# Tuning a minibinder against a PIN domain protein

The starting design is a 64-residue minibinder with three helices, and it has no reliably predicted position on its target, a PIN domain-containing protein from unclassified Actinomycetota. Every structure and binding outcome here is computed rather than measured.

Target sequence: MIFIDTNIFLRYFEREDELVYRKTERLFTEIVNGNVTGISTSLVIAEVIWVLKKFYSWDKEEICNNIELILKTPNIRFKERSILIEAINLYREKNINFIDAYNYFFMRANGIDEIYSFDRDFDELPDIKRLEP

Starting binder: KMTEAEIVKEAVEQATEMLEKILARGGPKYLDDDDDKPYPLGNPAALYEFLVQFFLRPIKRRLQ

Structure prediction before any mutation:
């Protein structure tokens, strides 16, 4: 099992260097084929989204399509795959940032229904209650 | 260069070939700690849809 870092996803998504892109394309093909088992984290996914949005100016739909593809890739282990998939779907549909969407589904998956936050975006989400200190 | 129809045909051929290899090995592996979410492991239709998008993505980007 091999860890897949943020820059591997970025070079696969942003084809700035054709030679580097081809290396990442080959790697993901070997993963899908089952010759390599990868693992990554929710932090890596969040970083990829931030870089694509802020540094590369990708629109939200393009980001969501590519992240969804990675999350559905066989033979890549994501400890929180279901939370991440649900978070990407909420991020696509609502005016909410990805981290807040992830935190919402983390709460739902763990039976947590109250949050201390100054962010009123949580008021629009079902089955949770926002508290201010 | 390639038409949209030729792009789709190439992606479908690659997806079909990869699908056959994966199914011959017992299906895809989603070895995650998150076992409480339904993911259709061994569902050929869902895997085929993923593979088509996987192979289609690099071909579309070459046209942009």
């Amino acid at each position: 099992m091999i860890f897949i870092d943020t820059n591997i996803f970025l070079r696969y998504f942003e084809r700035e260097d054709e030679l580097v892109y081809r290396k990442t394309e080959r790697l993901f093909t070997e993963i899908v084929n089952g010759n390599v088992t990868g693992i990554s984290t929710s932090l890596v996914i969040a970083e990829v989204i931030w870089v694509l949005k802020k540094f590369y100016s990708w629109d939200k739909e393009e980001i969501c399509n590519n992240i969804e593809l990675i999350l559905k890739t066989p033979n890549i282990r994501f400890k929180e795959r279901s939370i991440l998939i649900e978070a990407i779907n909420l991020y696509r549909e609502k005016n909410i940032n990805f981290i807040d969407a992830y935190n919402y589904f983390f709460m739902r998956a763990n039976g947590i229904d109250e949050i201390y936050s100054f962010d009123r975006d949580f008021d629009e989400l079902p089955d949770i209650k926002r508290l201010e200190p | 260069k390639m038409t949209e129809a030729e792009i789709v045909k190439e992606a479908v051929e690659q997806a079909t070939e990869m699908l056959e290899k994966i199914l011959a090995r017992g299906g895809p592996k989603y070895l995650d700690d998150d076992d409480d979410k339904p993911y259709p492991l061994g569902n050929p239709a869902a895997l085929y849809e993923f593979l088509v998008q996987f192979f289609l993505r690099p071909i579309k980007r070459r046209l942009q």

Each variant changes the incumbent, the best binder so far.

## Phe50Gly/Phe54Ser

Problem: Two helix 3 phenylalanines, without established contacts, become small residues. What follows?

Solution: Predicted affinity is lower, and the starting design stays. Placement remains uncertain, so contacts cannot explain the result.

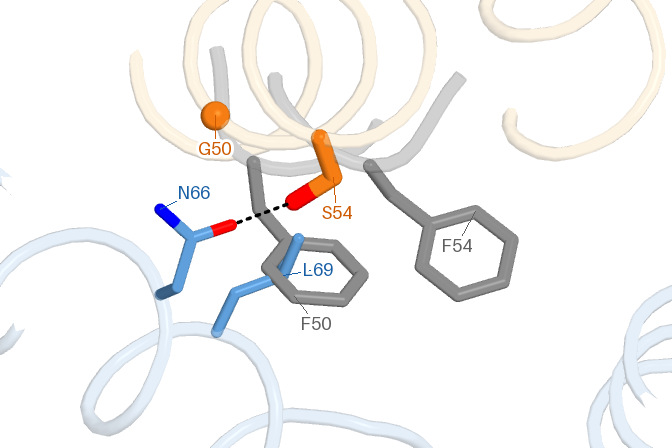
Phe50Gly/Phe54Ser near target Asn66 and Leu69, with the old binder overlaid on the new pose (old side chains gray, new orange, target blue). In every panel, a dashed line is a polar contact in that particular model; some don't hold up in repeat predictions, and the text doesn't count them.

## Lys21Arg/Lys29Arg/Phe54Trp/Arg61His

Problem: Three basic residues are exchanged and a helix 3 ring grows, all without established partners. Does this help?

Solution: The variant is predicted to bind worse and is dropped. It too lacks a dependable pose, leaving the cause unclear.

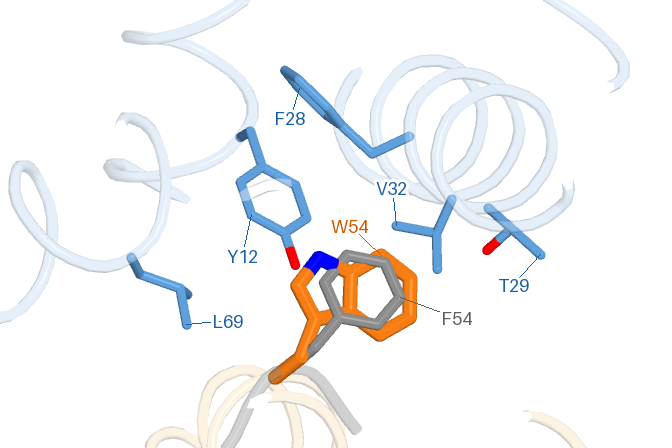
Phe54Trp near target Tyr12, Phe28 and Val32.

## Arg57Phe/Pro58Gln

Problem: Two helix 3 neighbors, with no defined contacts, become an aromatic and an amide. What happens?

Solution: The pair is predicted to boost binding and is kept. A defined pose emerges: Phe57 rests against target Tyr12, Phe13, Asn66 and Leu69, while Gln58 meets target Glu25 and hydrogen-bonds to Tyr12 and Thr29. Removing proline may also steady the helix, though neither change is tested alone.

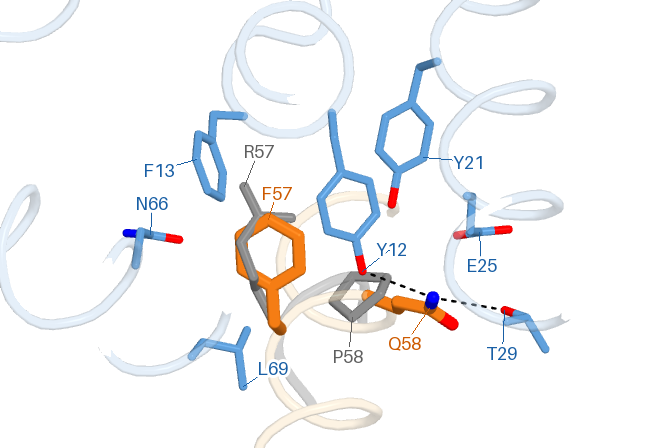
Arg57Phe/Pro58Gln with target Tyr12, Phe13, Glu25 and Thr29.

## Leu31Pro/Leu47Phe

Problem: Loop residue Leu31 lies against target Asn75, Ile76 and Arg77, and Leu47 in helix 3 grazes target Pro74. How do rings fare here?

Solution: A predicted gain makes this the incumbent. Pro31 keeps the same partners, perhaps stiffening the loop, and Phe47 sits more fully against target Pro74. Binder Met18 now reaches target Val32, and binder Tyr30 replaces Tyr39 in hydrogen-bonding to the target's Lys72 backbone.

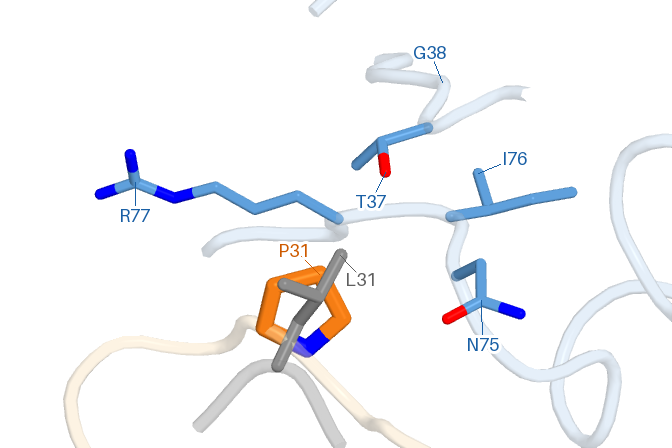
Leu31Pro beside target Asn75, Ile76 and Arg77.

## Asp32Lys/Phe50Leu

Problem: Loop residue Asp32 forms a salt bridge with target Arg81 and a hydrogen bond to the Phe78 backbone. Binder Phe50 contacts target Val32, Leu69, Lys72, Thr73 and Pro74. What do a reversed charge and a smaller side chain do?

Solution: They are predicted to diminish binding and are discarded. Lys32 makes a backbone hydrogen bond to target Arg77, and binder Asp33 inherits the salt bridge. Leu50 reaches only target Lys72 and Pro74, suggesting it underfills this largely nonpolar patch.

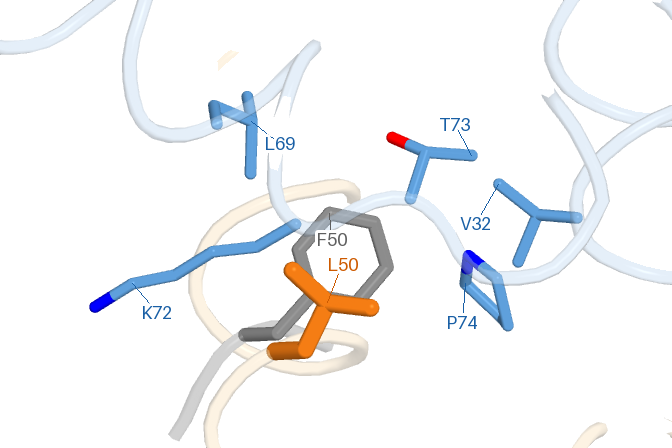
Phe50Leu with target Val32, Leu69, Lys72 and Pro74.

## Leu23Met/Lys37Val/Pro38Ala/Gln53Lys

Problem: Leu23 in helix 1 and Lys37 and Pro38 in helix 2 make no lasting target contact, while Gln53 in helix 3 brushes target Leu69. Do such peripheral changes matter?

Solution: Predicted affinity is higher, and all four carry forward. Val37's backbone hydrogen-bonds to target Ser82, while the others gain no partners. The contacts explain little, though helix 2 may settle differently without proline.

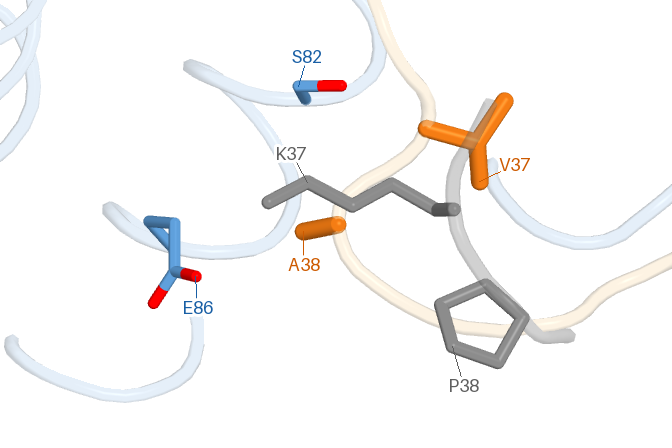
Lys37Val/Pro38Ala near target Ser82 and Glu86.

## Phe47Trp/Phe54Val/Gln58Arg

Problem: Phe47 touches target Pro74, Phe54 covers target Phe28, Thr29 and Val32, and Gln58 hydrogen-bonds to target Tyr12 and Thr29. What comes of resizing all three?

Solution: The predicted loss is large, so the incumbent stays. The pose becomes uncertain. Valine may leave a gap, or the larger residues may crowd their sites.

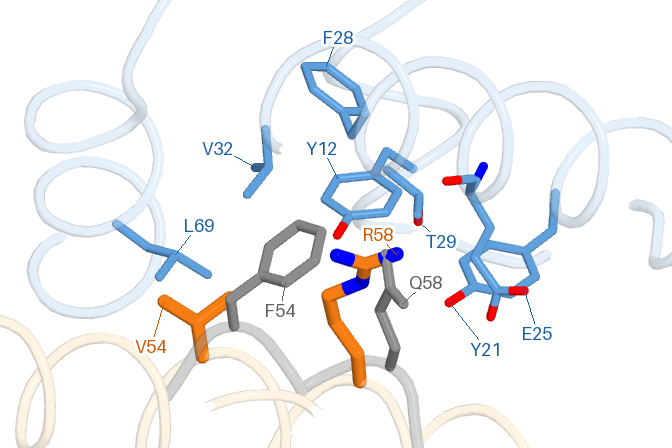
Phe54Val/Gln58Arg, overlaid on the earlier pose, near target Tyr12, Phe28 and Thr29.

## Ile22Thr/Asp32Gly/Pro40Arg

Problem: Ile22 in helix 1 contacts target Val32, Asp32 engages target Phe78 and Arg81, and Pro40 in helix 2 has no regular partner. How does replacing them turn out?

Solution: The variant is predicted to bind far better and takes over. Thr22 leaves the interface, Gly32 skims target Arg77, and Arg40 skims target Ser82. Binder Asp33 now pairs with target Arg81, but that also happened with Asp32Lys/Phe50Leu, so contacts alone do not explain the gain. Adding glycine and removing proline may relieve backbone strain.

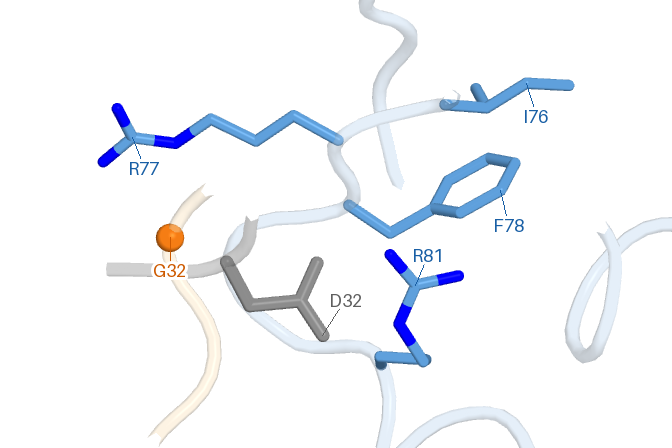
Asp32Gly beside target Arg77, Phe78 and Arg81.

## Lys53Gln/Gln58Tyr

Problem: Lys53, which brushes target Leu69, reverts to glutamine. Gln58, hydrogen-bonded to target Tyr12 and Thr29, becomes aromatic. What results?

Solution: Predicted affinity is much lower, and neither change is kept. Gln53 still brushes target Leu69. Tyr58 retains contact with target Glu25 but makes neither hydrogen bond, probably because its ring cannot place polar atoms as glutamine does.

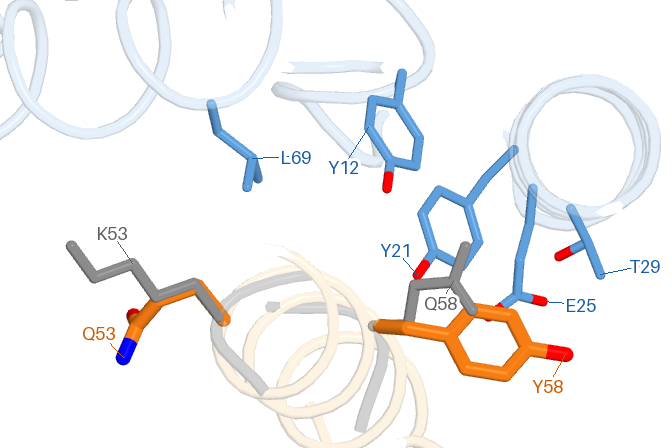
Lys53Gln/Gln58Tyr with target Tyr12, Glu25, Thr29 and Leu69.

## Leu51Ala/Lys53Leu

Problem: In helix 3, Leu51 lightly touches target Val32, as Lys53 does target Leu69. What is the effect of trimming one and making the other nonpolar?

Solution: A predicted loss leaves the incumbent in place. Ala51 loses contact and Leu53 stays marginal. Binder Phe57 leaves target Tyr12 and Phe13 and meets Asn65, suggesting that the helix shifts.

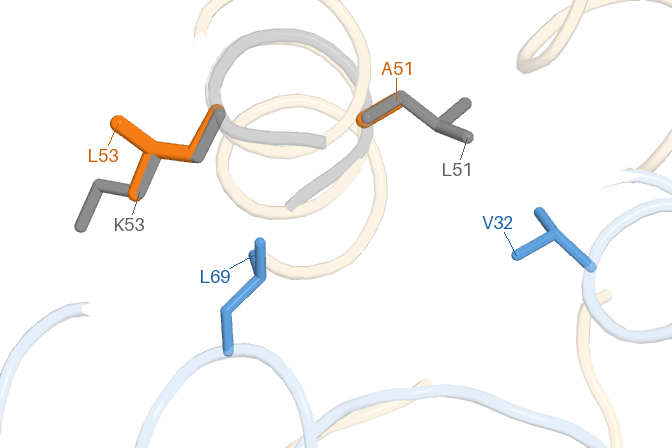
Leu51Ala/Lys53Leu near target Val32 and Leu69.

## Lys29Arg/Pro31Ala/Phe50Leu

Problem: Loop residue Lys29 bonds backbone to backbone with target Asn75, Pro31 rests on target Asn75 and Arg77, and Phe50 spans the patch between target Val32 and Pro74. How does this combination fare?

Solution: It is predicted to diminish binding greatly and is set aside. Arg29 preserves the backbone bond, but Ala31 merely grazes target Arg77 and Leu50 retains only target Lys72. Thinner packing at both sites is the likely cost.

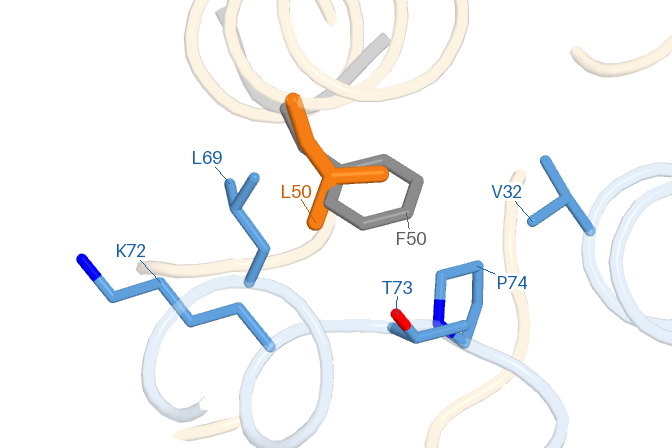
Phe50Leu among target Val32, Leu69, Lys72 and Pro74.

## Asp33Asn/Leu41Thr

Problem: Loop residue Asp33 pairs with target Arg81, and Leu41 in helix 2 leans on target Lys72. How do neutral polar replacements compare?

Solution: The variant is predicted to bind much worse, so the incumbent holds. Uncharged Asn33 loses the salt bridge and only skims target Lys79, while the shorter Thr41 makes no lasting contact. Either loss could be responsible.

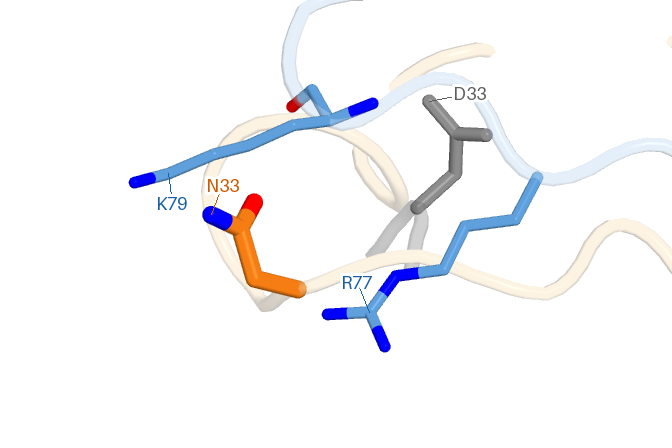
Asp33Asn near target Arg77 and Lys79, with the old binder overlaid on the new pose.

## Leu51Trp/Phe54Leu

Problem: Leu51 grazes target Val32, while Phe54 lies against target Phe28 and Val32. What if the aromatic bulk moves one helical turn earlier?

Solution: A large predicted loss rules the variant out. No reliable pose remains. Tryptophan may fit poorly, or leucine may not replace the ring's broad contact.

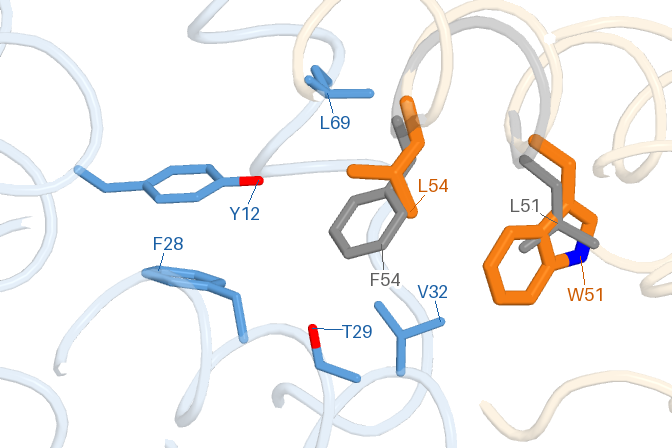
Leu51Trp/Phe54Leu near target Phe28, Thr29 and Val32.

## Tyr30Arg/Pro31Leu/Phe50His

Problem: Loop residue Tyr30 contacts target Pro74 and Arg81, Pro31 meets target Asn75 and Arg77, and Phe50 occupies the patch around target Leu69. What does exchanging these rings do?

Solution: Predicted affinity is far lower, and the changes are dropped. Placement becomes uncertain. Leu31 was compatible with a defined pose earlier, so suspicion falls on arginine near a positive target residue and polar histidine in a nonpolar site.

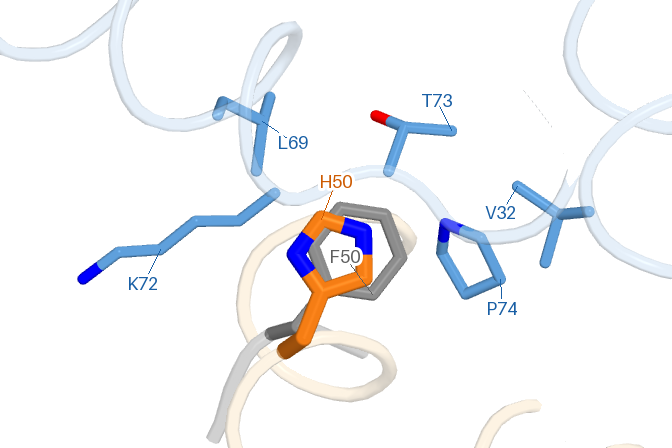
Phe50His with target Val32, Leu69 and Pro74.

## Tyr30Phe/Val37His

Problem: Tyr30, against target Pro74 and Arg81, sheds its hydroxyl. Val37, brushing target Arg81 and Ser82, grows. What happens?

Solution: The pair is predicted to diminish binding sharply and is not retained. Phe30 keeps only target Pro74, and His37 has no steady partner. Binder Asp36 gains a salt bridge to target Arg81, but binder Pro28 and Lys29 lose their contacts, suggesting a displaced loop.

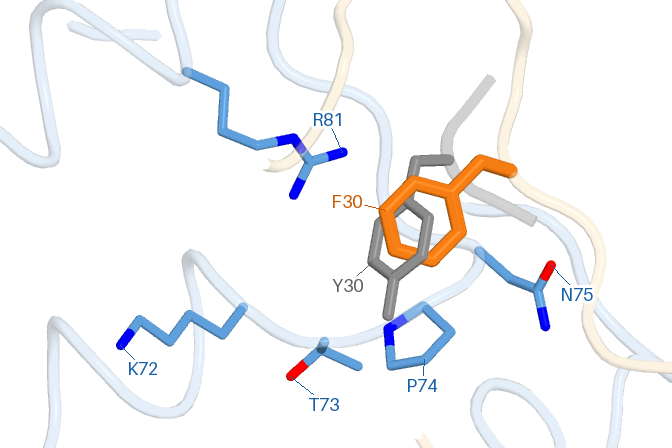
Tyr30Phe beside target Pro74, Asn75 and Arg81.

## Lys21Glu/Pro31Lys

Problem: Lys21 in helix 1 hydrogen-bonds to target Asn33, and Pro31 sits against target Asn75 and Arg77. How do new charges fare?

Solution: The variant is predicted to bind far worse and is rejected. It has no dependable pose. Lys31 may loosen the loop and repel target Arg77, while Glu21 may forfeit the hydrogen bond.

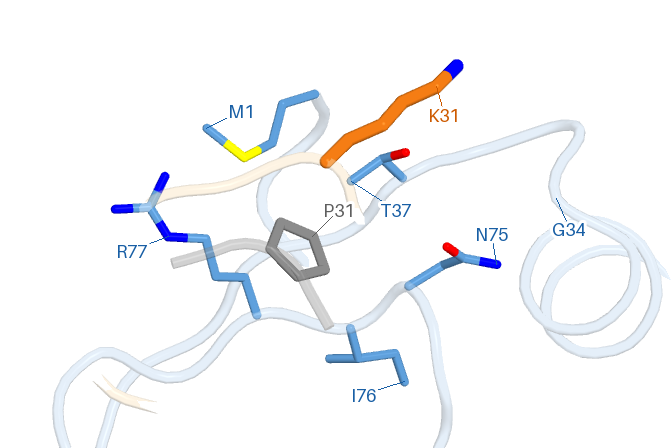
Pro31Lys near target Asn75, Ile76 and Arg77.

## Asp33Tyr/Phe50Asn

Problem: Asp33, paired with target Arg81, gains a ring. Phe50, against target Val32, Leu69 and Lys72 through Pro74, loses one. What is the balance?

Solution: The result is a large predicted loss, and the incumbent stands. The binder can no longer be placed reliably, plausibly because tyrosine cannot form the salt bridge and asparagine suits nonpolar surfaces poorly.

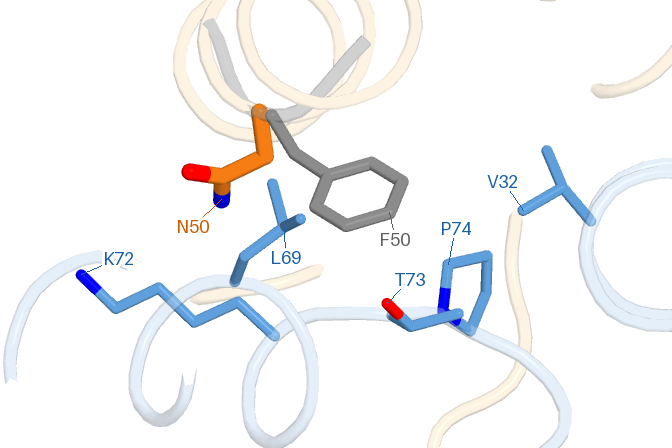
Phe50Asn with target Val32, Leu69 and Pro74.

## What the predictions favor

The best design is the Ile22Thr/Asp32Gly/Pro40Arg variant, which also carries Arg57Phe/Pro58Gln, Leu31Pro/Leu47Phe and Leu23Met/Lys37Val/Pro38Ala/Gln53Lys. It is predicted to bind far better than the start.

Its sequence: KMTEAEIVKEAVEQATEMLEKTMARGGPKYPGDDDDVAYRLGNPAAFYEFLVKFFLFQIKRRLQ

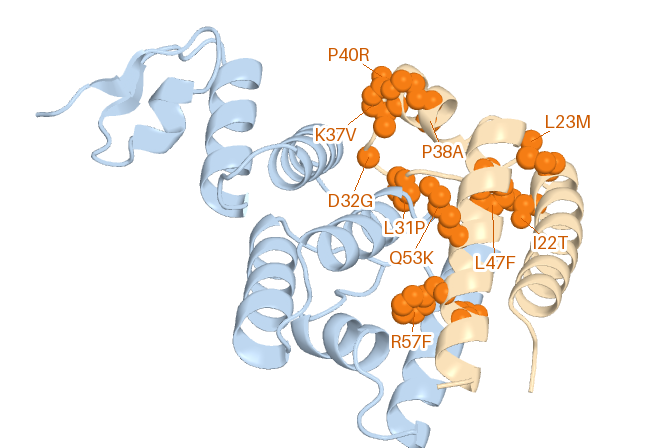
The whole complex, with the target pale blue, the binder pale orange and side chains that differ from the start as orange spheres.

Because changes came in groups, preferences at single positions are inferences. The predictions favor an aromatic face on helix 3: Phe47 on target Pro74, Phe50 between target Val32, Leu69 and Pro74, Phe54 on target Phe28 and Val32, and Phe57 on target Tyr12 and Phe13. Polar residues finish this face, with Gln58 hydrogen-bonding to target Tyr12 and Thr29, Arg61 to the target's Phe13 backbone, and Arg62 pairing with target Glu25.

In the binder's loop, they favor Tyr30 and rigid Pro31 along target Pro74, Asn75 and Arg77, followed by glycine and an acidic Asp33 facing target Arg81. Support comes from binder Met18 and Lys21 at target Asn33, and binder Leu41 at target Lys72.

The predictions argue against smaller or polar residues at binder positions 50 and 54, bulky replacements for Gln58, removing Asp33's charge, and disturbing Tyr30 or Pro31.